User: The target is a DUF3006 domain-containing protein from Eubacteriales, possibly a single domain of it: MLLDKRLGVIEAVDGDVYYVKFWELSIPAKLSKVFNKDSVRPKVGDDVLFLWRKDGISEITSVCKNMLEE

The starting binder is a nanobody: QVQLQESGGGLVQAGGSLRLSCAASGFTFLDYDMGWYRQAPGKEREFVAAILNNGNALYADSVKGRFTISRDNAKNTVYLQMNSLKPEDTAVYYCAAKDVLRGPRPKYWGQGTQVTVSS

Predicted starting complex, target first:
Amino acid sequence: MLLDKRLGVIEAVDGDVYYVKFWELSIPAKLSKVFNKDSVRPKVGDDVLFLWRKDGISEITSVCKNMLEE
Amino acid sequence: QVQLQESGGGLVQAGGSLRLSCAASGFTFLDYDMGWYRQAPGKEREFVAAILNNGNALYADSVKGRFTISRDNAKNTVYLQMNSLKPEDTAVYYCAAKDVLRGPRPKYWGQGTQVTVSS
């Protein structure tokens, strides 16, 4: 299954569910099984790379540190 | 240079339909997700719909079931088919382009096209 990987911004966290702002919609997501468990967990305001799933719960794959636009 | 040019706006009675177009140039269209926003006088700009470069679409709840976004990658054009129009759909509609690989926000904006829905 090919999934769409996109950038979004964490706007809320509720337990294991993260709400990712994407095109002004609030997309519910959980951490992907491939999320690096040694990384800091996402928090409100973080840019994240996530797999958007049209028909289900999307999955966050990483926090985009150092946007890098240092 | 990058241009997003909207067209298709106008005056329509409630219950009617309009189709907006947005012709894009100056960038690689397939590298962008495309979207529509709208802004009514005295209100904040709001999201309407977006279509990813693979054709998957997102809609604001207020337009689901009435509006359909589509794209023609051969013509570098995105469309918004608006059916069952209501007076509250009255706004300037803006086309937006968001790079799929960079940044979480739209990079380019059109100038807007007016849609007016009369009762």
């Amino acid at each position: 299954m090919l999934l769409d990987k996109r950038l979004g911004v964490i706007e809320a966290v509720d337990g294991d569910v993260y709400y990712v702002k994407f095109w002004e919609l609030s997309i519910p997501a959980k951490l992907s099984k491939v999320f690096n468990k040694d990384s800091v967990r996402p928090k409100v305001g973080d840019d994240v790379l996530f797999l958007w799933r049209k028909d289900g719960i999307s999955e966050i794959t990483s926090v985009c540190k150092n946007m890098l636009e240092e | 240079q990058v241009q997003l040019q909207e067209s298709g706006g106008g005056l329509v009675q409630a219950g009617g339909s309009l189709r907006l177009s947005c012709a894009a140039s100056g960038f690689t269209f397939l590298d962008y997700d495309m979207g529509w926003y709208r802004q009514a006088p005295g209100k904040e700009r709001e999201f309407v719909a977006a279509i990813l470069n693979n054709g998957n679409a997102l809609y604001a709840d207020s337009v689901k079931g009435r509006f359909t976004i589509s794209r023609d990658n051969a013509k570098n054009t995105v469309y918004l088919q608006m059916n069952s129009l209501k007076p509250e759909d009255t706004a300037v509609y803006y086309c937006a382009a968001k790079d799929v690989l960079r940044g979480p926000r739209p990079k380019y904006w059109g100038q807007g096209t007016q849609v007016t829905v009369s009762s």

Where do they meet?

Reply: The site consists of target strands and neighbouring loops. Target Trp23 is surrounded by binder Asp33, Tyr37, Phe47, Ala50, Leu58, Lys98 and Pro106, and target Arg6 forms a salt bridge with binder Asp33. The binder's CDR2 loop covers target Phe22 and Trp52 and hydrogen-bonds to Asp4 and Arg6, while CDR3 follows the target strand from Arg6 to Val9. Numbering runs sequentially along each chain, without an antibody scheme. All structures and binding changes here are computed predictions, unconfirmed by measurement.

User: What does N54S do in the binder's CDR2?

Reply: Predicted affinity increases, and this variant becomes the parent sequence, on which further substitutions are made. Both asparagine and serine hydrogen-bond to target Asp4, so the contacts do not explain the gain. The shorter serine may make that bond with less loss of flexibility.

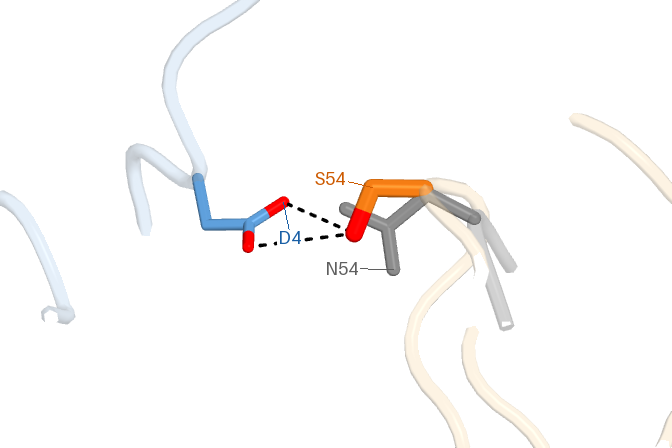
N54S beside target Asp4, with the old side chain gray, the new one orange and the target blue. In every panel, a dashed line is a polar contact in that particular model; the text counts only contacts that most of the models share.

User: How does L52I+N53D+G103H+R105H fare?

Reply: It scores far below the parent sequence. Binder Asp53 replaces a hydrogen bond to target Arg6 with a salt bridge, but also brings negative charge near target Asp4, which may repel it. Binder Ile52 keeps the leucine's contacts and adds target Arg6, while packing against target Glu69 passes from CDR3 position 105 to His103. No single substitution can be blamed.

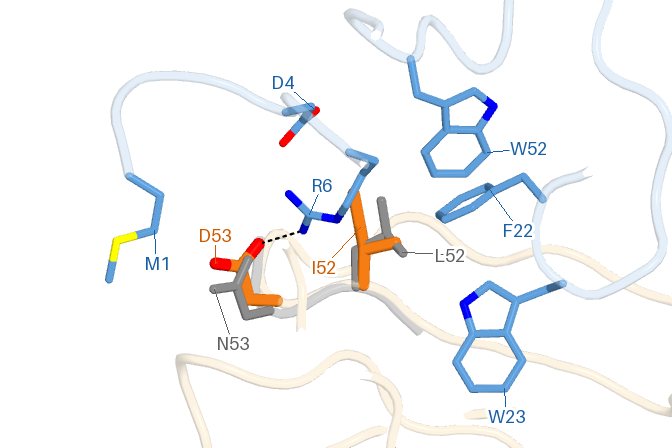
L52I and N53D with target Asp4, Arg6, Phe22 and Trp52.

User: And S54P?

Reply: Predicted affinity decreases. Proline rests against target Leu3 but has no hydroxyl to bond with target Asp4. Binder Asn56 also loses its bond to that aspartate, suggesting that the rigid ring disturbs the surrounding loop.

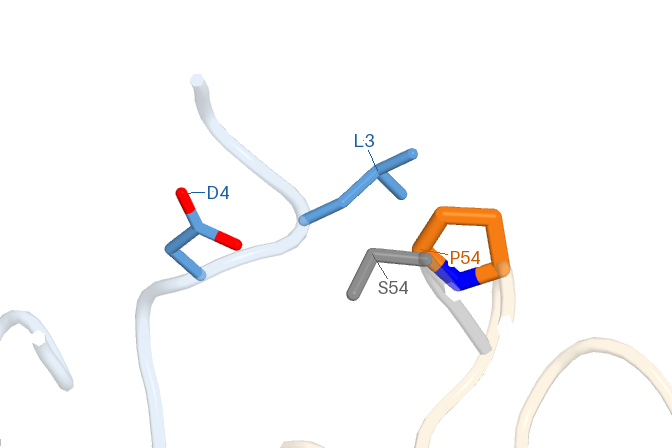
S54P near target Leu3 and Asp4.

User: What about N53G+L58I+L101D+R105K?

Reply: Predicted affinity decreases sharply. Binder Gly53 lacks the side chain that hydrogen-bonds to target Arg6, one plausible cost among the four changes. Binder Ile58 keeps the same hydrophobic partners, Asp101 remains peripheral, and Lys105 gains a salt bridge to target Glu70 that does not rescue the combination.

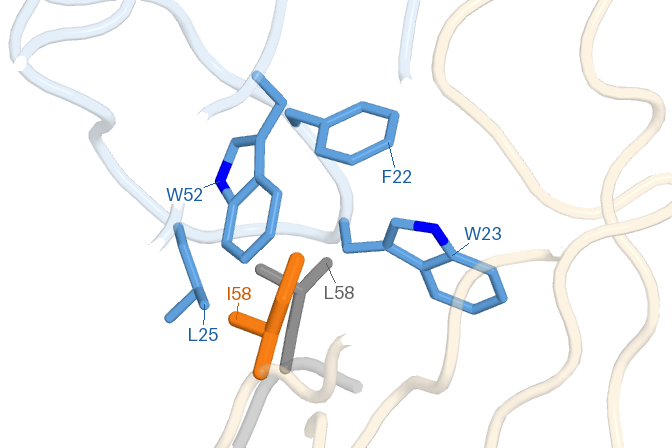
L58I among target Phe22, Trp23, Leu25 and Trp52.

User: What happens with S54Y+N56Y+Y59V+R105N?

Reply: This trial scores below the parent sequence. Binder Tyr54 lies against target Leu3, and binder Tyr56 against target Trp52 and Lys54, but both positions give up their hydrogen bonds to target Asp4. Binder Val59 and Asn105 make little contact. Aromatic bulk may be a poor exchange for short donors beside a carboxylate.

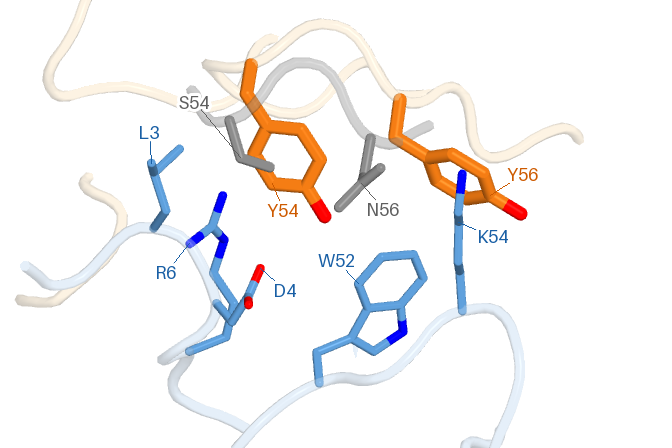
S54Y and N56Y with target Leu3, Asp4, Trp52 and Lys54.

User: What does P104T do in CDR3?

Reply: It scores above the parent sequence and is carried forward alongside Ser54. Threonine retains the proline's contact with target Val9 and also reaches target Leu7. Its small branched side chain and freer backbone may fit this strand more closely.

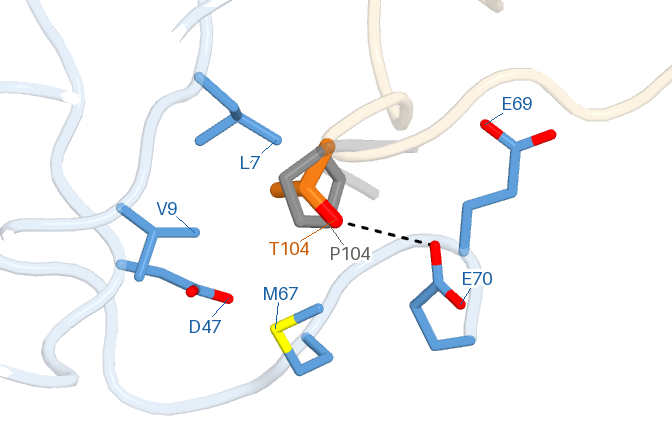
P104T beside target Leu7, Val9 and Asp47.

User: How about A57S+L58M+V100I+T104P?

Reply: Predicted affinity decreases. Binder Met58 adds contact with target Trp23, binder Ile100 stays against target Arg6, and binder Ser57 only grazes the surface. Restoring proline at 104 removes the packing with target Leu7 and undoes a favorable substitution, though the others may contribute too.

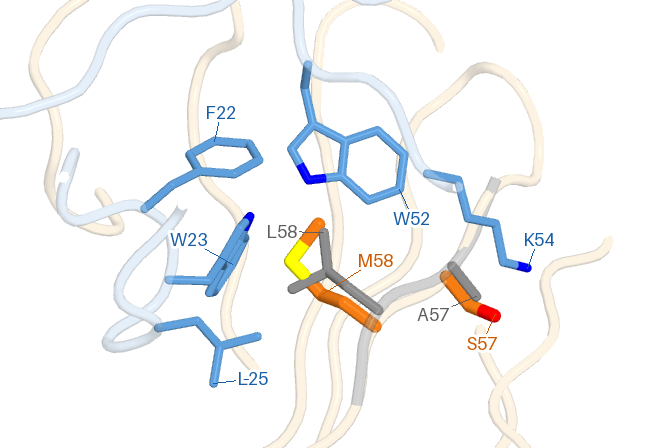
L58M and A57S with target Phe22, Trp23, Leu25 and Trp52.

User: And D33N+G35R+R102K+G103L?

Reply: It scores far below the parent sequence, and the modelled complex is too uncertain for its contacts to be read. In CDR1, D33N removes the charge that pairs with target Arg6, and G35R puts a long, charged side chain where glycine sits near target Trp23. Either could be disruptive. The two replaced CDR3 residues only brush target Leu7 in the parent sequence.

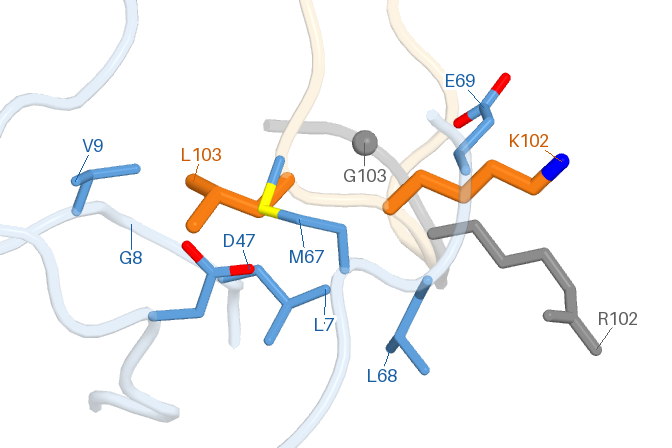
G103L and R102K laid onto the pose of the parent sequence, near target Leu7, Val9 and Glu69.

User: What comes of G35M+L52F+T104I+R105K?

Reply: There is a large decrease in predicted affinity. Binder Met35 now presses against target Trp23, while binder Tyr37 loses its packing with target Trp23 and Glu24, which suggests crowding. Binder Ile104 also loosens contact with target Leu7 and Val9. Binder Phe52 keeps the leucine's partners and Lys105 pairs with target Glu70, but the individual effects cannot be separated.

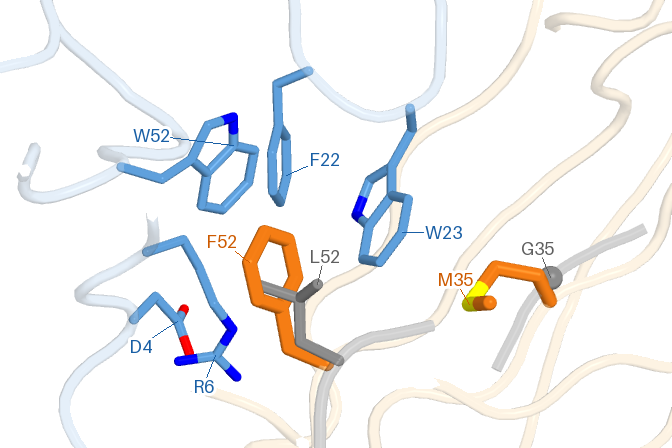
L52F and G35M with target Arg6, Phe22, Trp23 and Trp52.

User: What about V100P alone?

Reply: Predicted affinity is essentially unchanged, so the parent sequence stays. Proline lies against target Arg6 as valine does, although binder Lys98 loses contact with target Phe22. Either compact nonpolar residue seems acceptable at this CDR3 position.

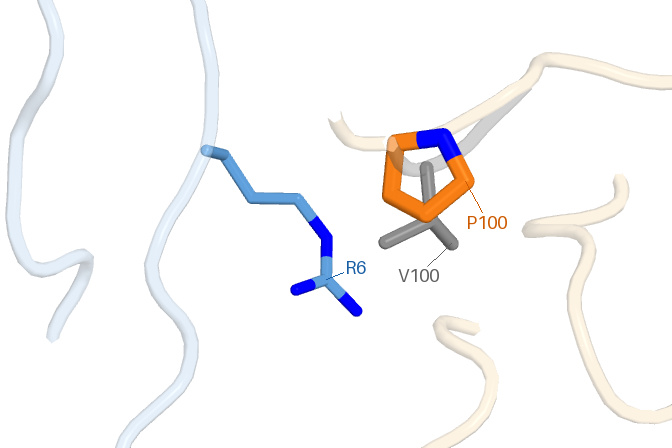
V100P beside target Arg6.

User: And L58V?

Reply: The variant scores below the parent sequence. Valine still meets target Leu25 and Trp52 but loses Phe22. Being one carbon shorter than leucine, it probably cannot span this hydrophobic patch.

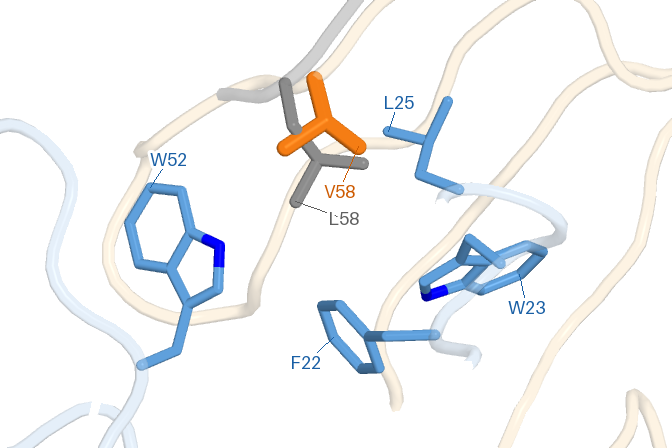
L58V with target Phe22, Trp23, Leu25 and Trp52.

User: How does R102L compare?

Reply: It scores about level with the parent sequence and is not kept. Arginine only skims target Leu7, and leucine adds just glancing contacts with target Met67 and Glu69. This position appears to contribute little to the interface.

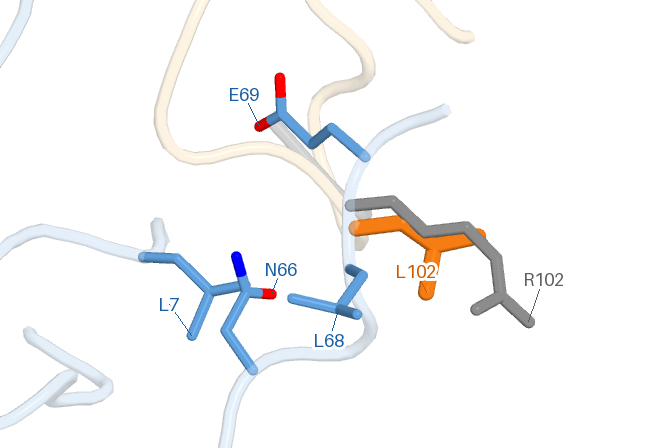
R102L near target Leu7, Asn66, Leu68 and Glu69.

User: What does D31N+S54N+T104P+R105T do?

Reply: Predicted affinity decreases. Both retained substitutions are reversed: binder Pro104 loses target Leu7, and in this variant neither binder Asn54 nor Asn56 bonds to target Asp4. Binder positions 31 and 105 have little or no contact before or after, so the reversals are the likelier cause.

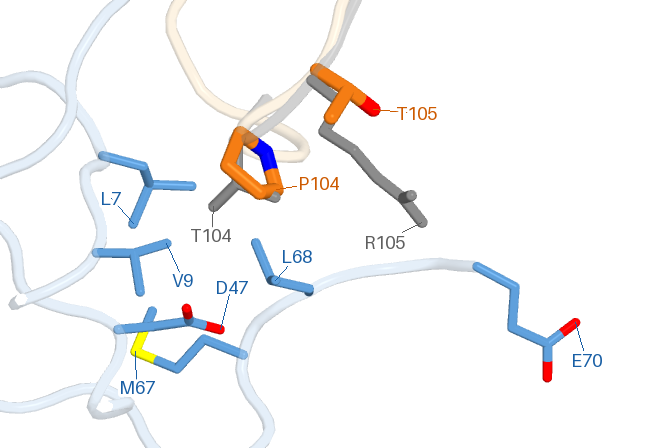
T104P and R105T with target Leu7, Val9 and Glu70.

User: And P106M, further along CDR3?

Reply: It scores below the parent sequence. Both residues lie against target Trp23, and binder Lys98 loses target Phe22, but that loss also accompanies the neutral V100P. The contacts therefore leave the result unexplained. Proline may help by holding the loop in shape.

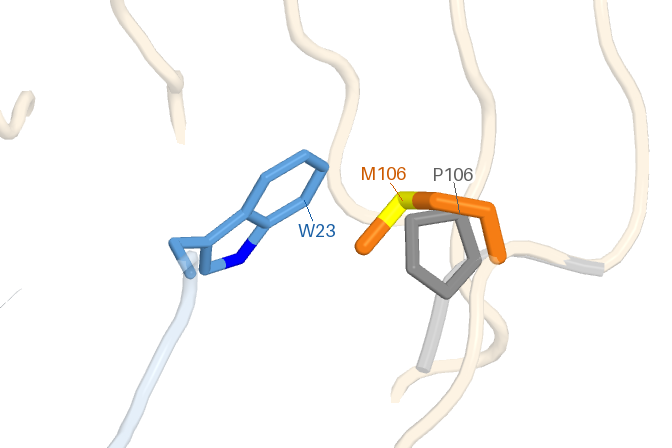
P106M beside target Trp23.

User: What happens with L58K?

Reply: Predicted affinity decreases steeply. Like valine, lysine keeps target Leu25 and Trp52 and loses Phe22. It also places a charge in nonpolar surroundings, which probably accounts for the larger penalty.

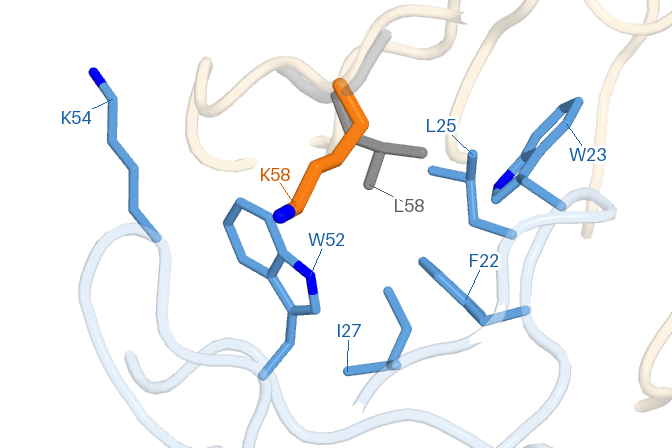
L58K among target Phe22, Trp23, Leu25 and Trp52.

User: How does S54L+D99G+R102I+T104D fare?

Reply: This combination scores far below the parent sequence. Binder Leu54 trades the hydrogen bond with target Asp4 for contact with target Leu2. Binder Asp104 loses target Leu7 and sets a charge against hydrophobic target Val9. Both are plausible costs. Binder Gly99 and Ile102 have no lasting target contact, though glycine could loosen the loop.

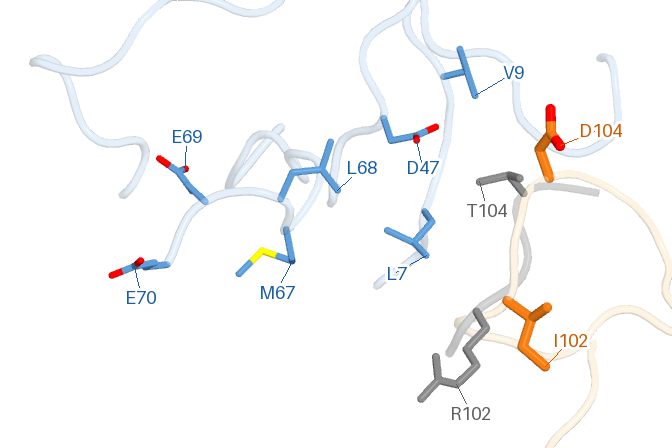
T104D and R102I with target Leu7, Val9, Asp47 and Glu69.

User: What about A57P+Y59F+D99H+V100P?

Reply: Predicted affinity increases, and all four substitutions join the parent sequence. Binder Pro57 packs against target Lys54, where alanine only grazes target Trp52. Binder Pro100 stays on target Arg6 and gains a backbone-to-backbone hydrogen bond with target Leu7. Binder Phe59 remains marginal, and His99 has no stable target contact. The prolines may steady their loops, but V100P alone is neutral, so the gain can only be assigned to the set.

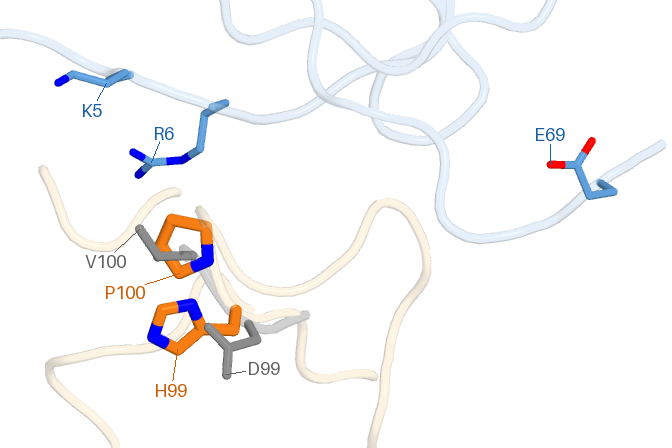
V100P and D99H near target Lys5, Arg6 and Glu69.

User: And N53M?

Reply: It scores below the new parent sequence. Methionine loses the asparagine's hydrogen bond to target Arg6, and binder Pro57 loses its contact with target Lys54. An amide oxygen probably suits the arginine better than a nonpolar chain does.

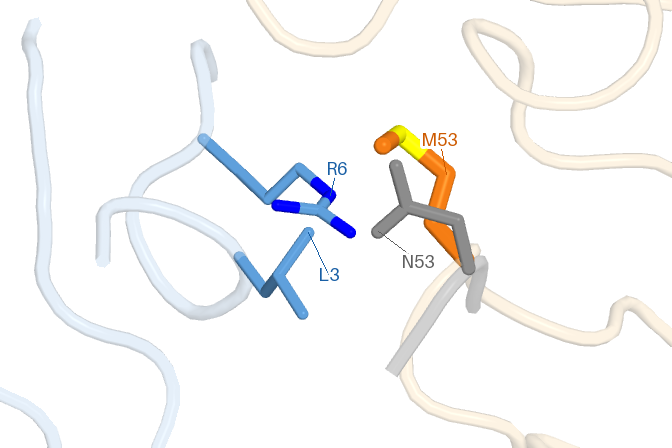
N53M beside target Leu3 and Arg6.

User: Which design is best overall?

Reply: The variant with N54S+A57P+Y59F+D99H+V100P+P104T scores far above the start and has a confidently predicted interface. Its sequence is: QVQLQESGGGLVQAGGSLRLSCAASGFTFLDYDMGWYRQAPGKEREFVAAILNSGNPLFADSVKGRFTISRDNAKNTVYLQMNSLKPEDTAVYYCAAKHPLRGTRPKYWGQGTQVTVSS

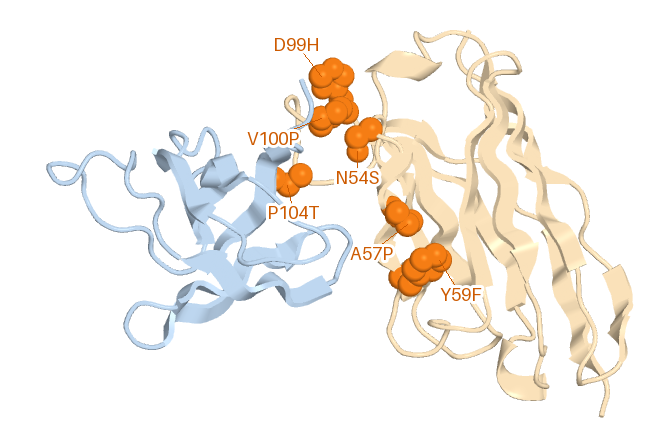
The whole final complex, with the target pale blue, the binder pale orange and side chains that differ from the start as orange spheres.

User: What does this target want from a binder?

Reply: The predictions favor a close nonpolar fit over target Phe22, Trp23, Leu25 and Trp52, supplied largely by binder Tyr37, Phe47, Ala50, Leu52, Leu58 and Pro106. Single substitutions support leucine at 58 and proline at 106.

Beside that patch, they favor short polar side chains: binder Asp33 and Asn53 for target Arg6, and binder Ser54 and Asn56 for target Asp4. Along the target strand from Leu7 to Val9, threonine is preferred at binder position 104. Binder Pro57 and Pro100 add contacts as part of a favorable combination.

The predictions argue against shortening or charging binder position 58, and against giving up the hydrogen bonds at 53 and 54. With less certainty, because these substitutions come in groups, they also disfavor bulk at 35, loss of the charge at 33, and aspartate at 53 or 104.